The target is a putative transcriptional regulator from Pseudomonas. The site combines a helical surface with neighboring loops and presents aromatic, aliphatic and positively charged side chains.

Target sequence: MSNIRQIEAASASQFDPANTIIRFPEVEAITGLARATVYKRLKDDPTFPRPVSLSNSKSRGSPVGFVLAEVQGWVRQRIALRKVA

Starting design, a 93-residue minibinder: DPGLTDEQRFARVRRRLDAVDNVMIYAMRQPNPNEELIRDLIEATARHDASMAEAGLAGGNPSKMPFAPPEQRRQVLRDAEAAVRVVDRLEAQ

This is the structural model for those sequences.
Amino acid sequence: MSNIRQIEAASASQFDPANTIIRFPEVEAITGLARATVYKRLKDDPTFPRPVSLSNSKSRGSPVGFVLAEVQGWVRQRIALRKVA
Amino acid sequence: DPGLTDEQRFARVRRRLDAVDNVMIYAMRQPNPNEELIRDLIEATARHDASMAEAGLAGGNPSKMPFAPPEQRRQVLRDAEAAVRVVDRLEAQ
């Protein structure tokens, strides 16, 4: 029995970003972007994470969220774009 | 309603604004989005973001609203109400 495997499994089950939904306030906190800037990224930047529906309703106003791993991935992309020169 | 405090008015407007994100996402996902209204809502939201930041309310902590200077509270409310009017136009189309 490996402590490393138990730690990895517990981490995956507690903090699995691929299966964690966050809302706009968390997106703002993670990216450092204000709400209007998040809207602009959604409109103009195809690499910015697309929201997912959180209900079966297709009505206007139905709740949406973001996959945490995708938001974190976008941040990593911005860091990777940082120019050394 | 003539008796509402700034905090009560803000709470009412915030409830409306909680749905703005959902309405914006719905509007953007339409096959032929109304680009002008989407830009109008982005602009109104940017003004509200700016007045919130100036009032020390960035990050959306409503418990700090009573402690912001009165003119900054009023500006936050004006900008929030303007954003709600754009949401109403978007929903009415």
């Amino acid at each position: 029995m490996s402590n490393i495997r138990q730690i990895e499994a517990a981490s995956a089950s507690q903090f699995d970003p691929a299966n964690t939904i966050i809302r706009f306030p968390e997106v703002e906190a993670i990216t450092g972007l204000a709400r209007a800037t998040v809207y602009k990224r959604l409109k103009d930047d195809p690499t910015f994470p697309r929201p997912v529906s959180l209900s079966n309703s297709k009505s206007r106003g139905s709740p949406v969220g973001f996959v945490l791993a995708e938001v974190q991935g976008w941040v990593r992309q911005r860091i990777a774009l940082r120019k050394v020169a | 309603d003539p008796g509402l405090t700034d905090e009560q008015r803000f709470a009412r407007v915030r409830r409306r604004l909680d749905a703005v994100d959902n309405v914006m996402i719905y509007a953007m996902r339409q096959p032929n989005p109304n680009e002008e209204l989407i830009r109008d809502l982005i602009e109104a939201t940017a003004r509200h973001d700016a007045s919130m930041a100036e009032a020390g309310l960035a990050g959306g902590n409503p418990s700090k609203m009573p402690f912001a200077p009165p003119e900054q509270r009023r500006q936050v409310l004006r900008d929030a109400e303007a954003a709600v009017r754009v949401v109403d136009r978007l929903e009415a189309q």

All structures and changes in binding come from computation, with nothing measured experimentally. Each mutant is made from the best design so far, called the baseline, and compared with it. Substitutions are always in the binder.

## Mutant 1: positions 22 and 26

What do N to I at position 22 and Y to A at position 26, both in helix 1, do together?

Result: Predicted binding is about the same, and the baseline stays. I22 still lies against target G61, S62 and P63 but cannot make asparagine's hydrogen bonds to the G61 and V64 backbone. A26 loses tyrosine's contacts with target S59 and R60. The contacts do not explain why these losses are tolerated.

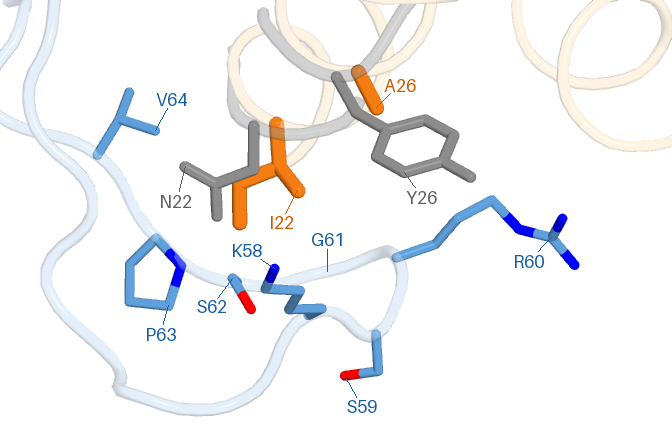
N to I at position 22 and Y to A at position 26 beside target K58 to V64, with old side chains gray, new ones orange and target residues blue. Only one of the repeated predictions is pictured each time, with dashes for its possible hydrogen bonds; some don't hold up in repeat predictions, and the text doesn't count them.

## Mutant 2: position 22

What about N to D at position 22?

Result: This mutant is a better predicted binder and becomes the baseline. D22 keeps the loop packing and the hydrogen bond to target V64, loses the one to G61, and adds a salt bridge with R23. That charge pairing probably accounts for the gain.

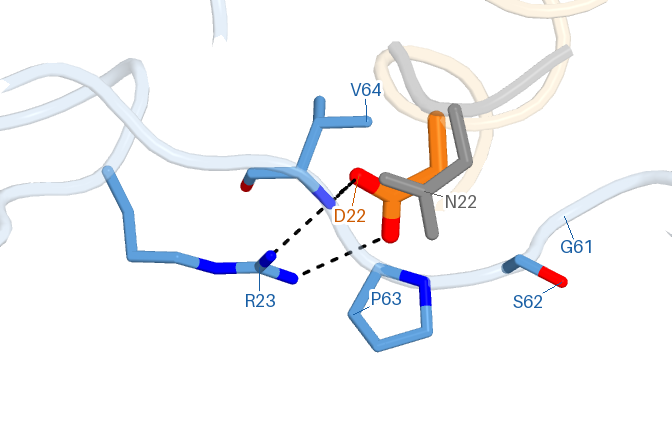
N to D at position 22, with target R23 and G61 to V64.

## Mutant 3: positions 25 and 91

How do I to V at position 25 (helix 1) and E to A at position 91 (helix 4) fare?

Result: The predicted effect is positive, and both are carried forward. The smaller V25 meets the same hydrophobic target residues, F24, P51 and V64, while A91 largely lets go of R60. Binder M28 gains contact with target L42 and K43. Neither substitution can be credited alone.

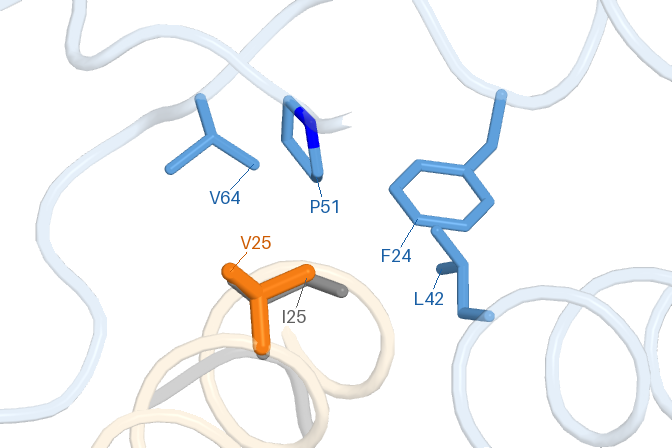
I to V at position 25, with target F24, L42, P51 and V64.

## Mutant 4: position 46

What happens with A to F at position 46, in helix 2?

Result: The mutant is predicted to bind far worse and is dropped. Alanine only grazes target A36, whereas phenylalanine presses against it, and binder V23 loses contact with target R60. The bulky ring may shift how the binder sits.

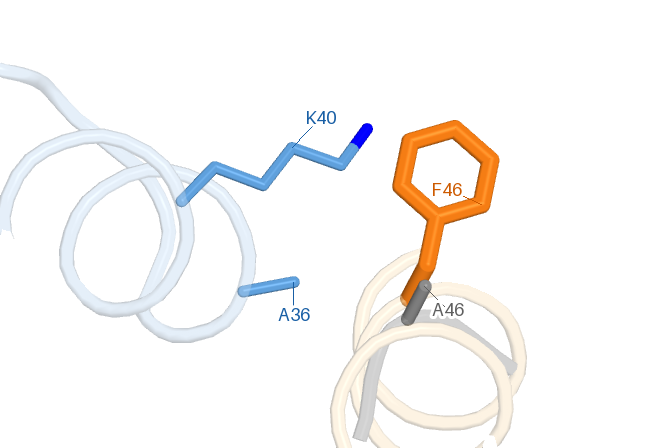
A to F at position 46, with target A36 and K40.

## Mutant 5: positions 28 and 49

What comes of M to E at position 28 (helix 1) with D to L at position 49 (helix 2)?

Result: The pair is expected to reduce affinity greatly and is not kept. In the baseline, M28 rests on target Y39, L42 and K43, and D49 hydrogen-bonds to the backbone of target R35 and A36. The mutant cannot be placed reliably on the target, so its contacts are unknown.

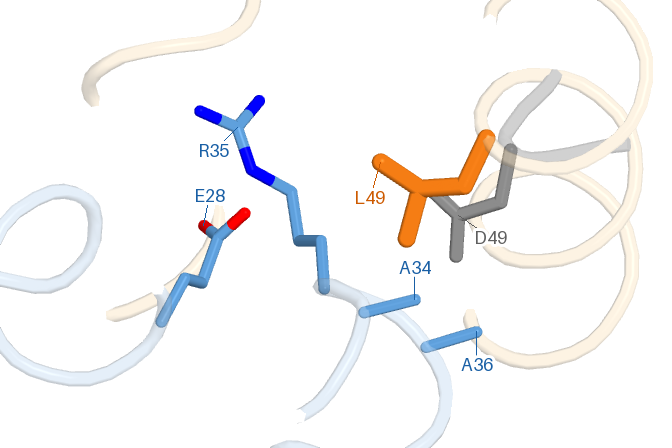
D to L at position 49, overlaid on the baseline's pose, with target E28, A34, R35 and A36.

## Mutant 6: positions 17 and 90

What is the effect of L to Y at position 17 (helix 1) plus L to Q at position 90 (helix 4)?

Result: The predicted effect is neutral, so neither is kept. Before and after, these residues only brush target R35 and R60, respectively, which may explain the tolerance.

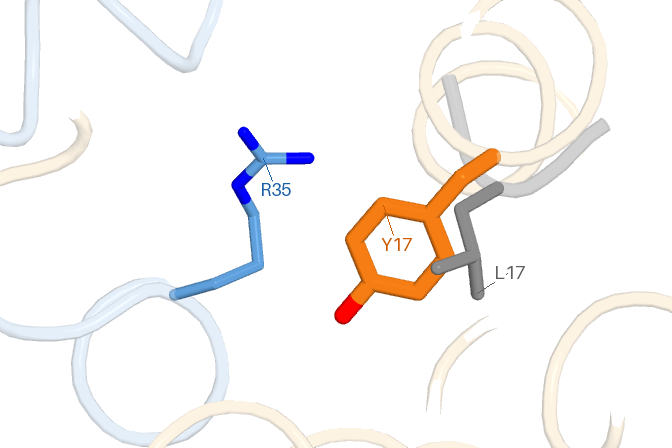
L to Y at position 17, with target R35.

## Mutant 7: position 49

What does D to L at position 49 do alone?

Result: It gives a far poorer predicted binder, and D49 stays. Leucine still touches target R35 but loses A34 and the hydrogen bonds to the R35 and A36 backbone. Backbone NH groups need an acceptor, and leucine's lack of one is the likely cause.

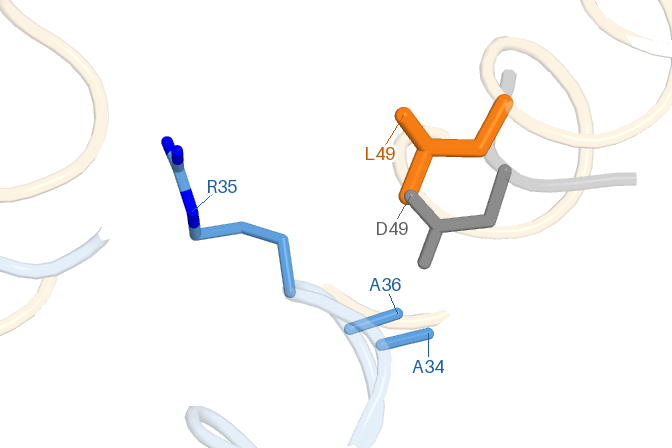
D to L at position 49, with target A34, R35 and A36.

## Mutant 8: position 49

And D to A at position 49?

Result: Again the mutant is predicted to bind far worse and is dropped. Alanine makes no lasting contact with the target. Since small and large nonpolar residues both do badly, the missing carboxylate is a likelier reason than crowding.

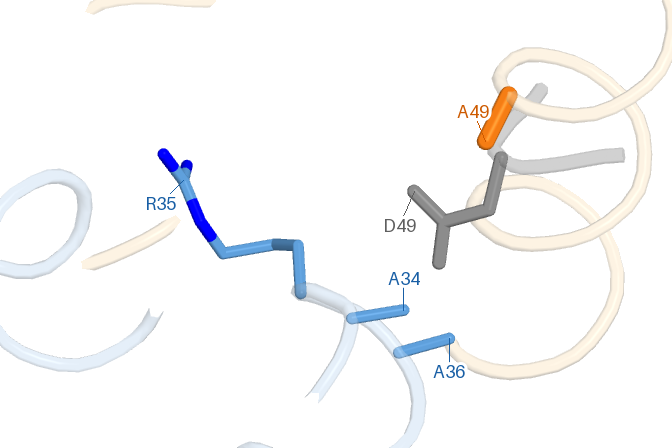
D to A at position 49, with target A34, R35 and A36.

## Mutant 9: position 22

How does D to S at position 22 compare?

Result: The predicted effect is negative, so D22 remains. Serine touches only target G61, giving up the R23 salt bridge, the V64 hydrogen bond and contact with S62 and P63. It seems to lack both the reach and the charge of aspartate.

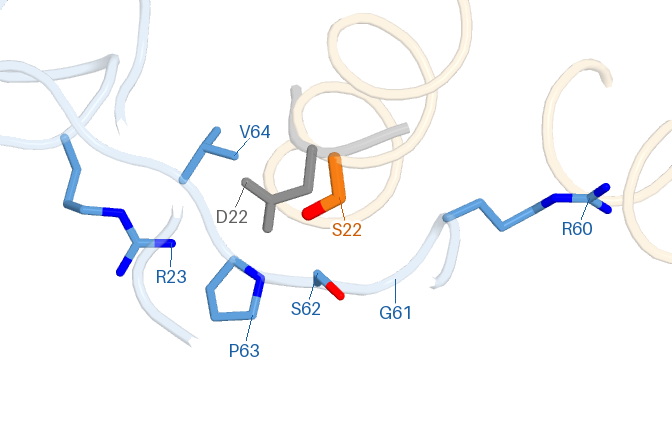
D to S at position 22, with target R23 and R60 to V64.

## Mutant 10: position 45

What follows from T to E at position 45, in helix 2?

Result: It is expected to reduce affinity sharply and is not kept. Glutamate forms a salt bridge with target R35 but loses threonine's packing against R35, A36 and Y39. Binder D49 also loses its hydrogen bond to target R35. A charge probably suits this close-packed spot poorly, especially one turn from the acidic D49.

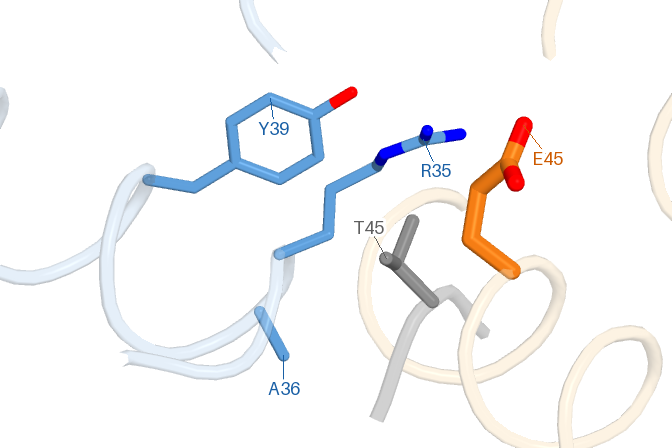
T to E at position 45, with target R35, A36 and Y39.

## Mutant 11: position 45

And T to Y at position 45?

Result: Predicted binding is essentially unchanged, and T45 stays. Tyrosine preserves the packing against target R35, A36 and Y39, suggesting that size alone is not glutamate's problem.

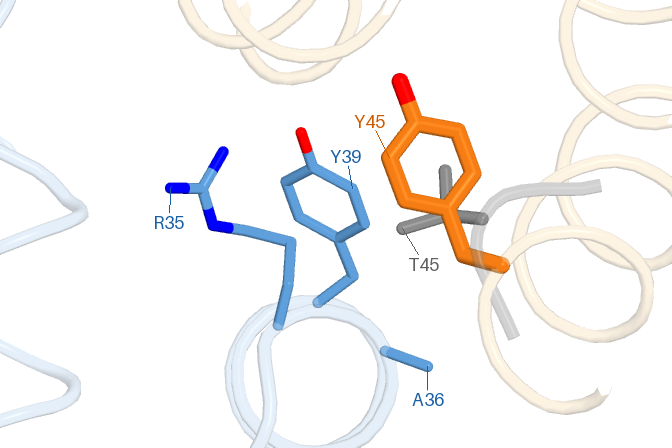
T to Y at position 45, with target R35, A36 and Y39.

## Mutant 12: positions 24 and 29

What do M to V at position 24 and R to V at position 29, both in helix 1, bring?

Result: The mutant is a poorer predicted binder, and the baseline holds. V24 still meets target Y39. V29 touches target P51 but cannot replace arginine's hydrogen bond to its backbone. That loss, or valine's low helix propensity, may contribute, though the two substitutions cannot be separated.

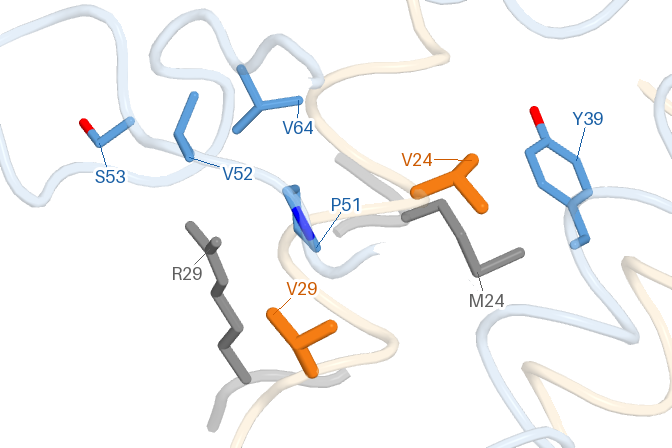
M to V at position 24 and R to V at position 29, with target Y39, P51 to S53 and V64.

## Mutant 13: position 35

What does E to D at position 35, in helix 2, change?

Result: It is expected to leave affinity about the same and is not adopted. Glutamate's contact with target K43 is marginal in the baseline, so the shorter aspartate probably gives up little by losing it.

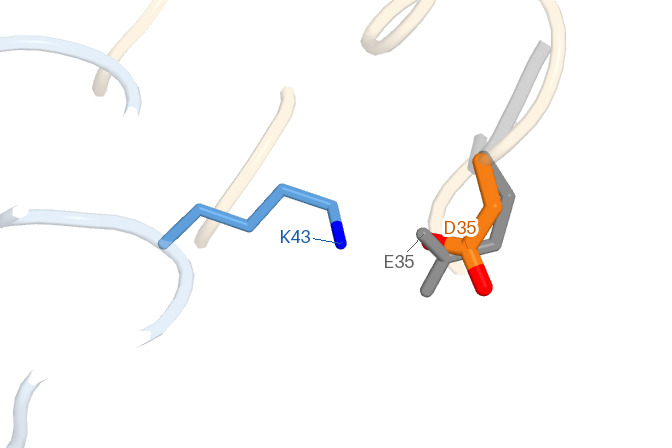
E to D at position 35, with target K43.

## Mutant 14: positions 35 and 69

What if E to D at position 35 comes with P to S at position 69, in a loop?

Result: The predicted effect is again neutral, and the baseline stays. D35 falls short of target K43, and neither proline nor serine at position 69 engages the target consistently.

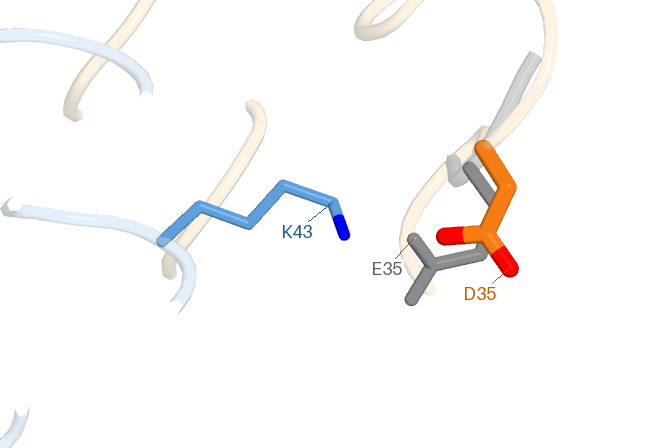
E to D at position 35 in the double mutant, with target K43.

## Mutant 15: position 80

How does A to G at position 80, in helix 4, fare?

Result: The mutant is predicted to bind better and becomes the baseline. Neither residue has a stable contact with the target, and binder T45 loses its packing against target Y39. The contacts do not explain the gain.

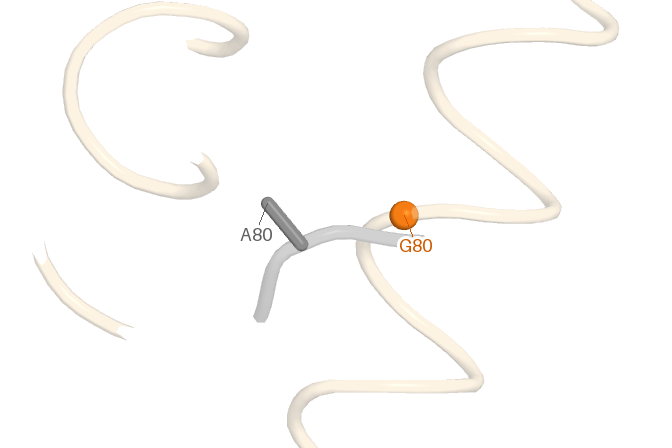
A to G at position 80, with no target residue close enough to draw.

## Mutant 16: position 14

What about R to M at position 14, in helix 1?

Result: Predicted binding hardly moves, and R14 stays. Arginine sits near the similarly charged target R35, which methionine only skims. Any repulsion there appears to matter little.

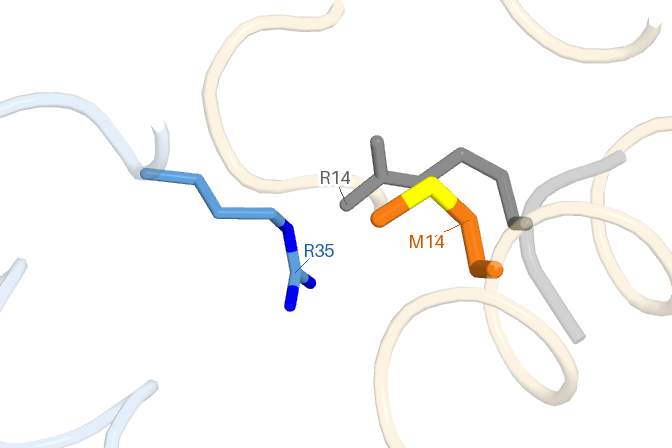
R to M at position 14, with target R35.

## The overall best design

Mutant 15 ranks highest and is a far better predicted binder than the start, with a confidently modelled interface. It carries N to D at position 22, I to V at position 25, A to G at position 80 and E to A at position 91.

Final sequence: DPGLTDEQRFARVRRRLDAVDDVMVYAMRQPNPNEELIRDLIEATARHDASMAEAGLAGGNPSKMPFAPPEQRRQVLRDGEAAVRVVDRLAAQ

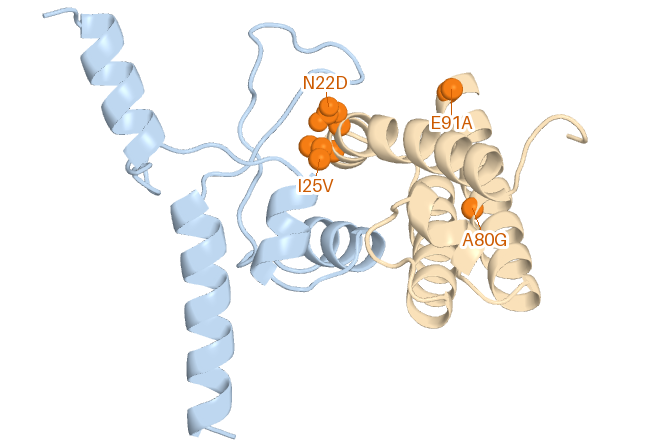
The final complex, with the target pale blue, the binder pale orange and side chains that differ from the start as orange spheres.

## What does this target want from a binder?

The predictions favor two aspartate anchors: binder D49, accepting hydrogen bonds from the backbone of target R35 and A36, and binder D22, pairing with target R23 while bonding to the V64 backbone.

Between them lies modelled hydrophobic packing, with binder V25 against target F24, P51 and V64, and binder M24, M28 and I42 around target Y39, though none of these is tested alone. Binder position 45 favors an uncharged residue that packs, such as threonine or tyrosine, and position 46 a small one. Positions 14, 17, 35, 69 and 90 tolerate the substitutions tried, while G80 is favored for no evident reason.

The predictions argue against nonpolar residues at binder position 49, bulk at 46, glutamate at 45, serine at 22, and valines at 24 and 29 together.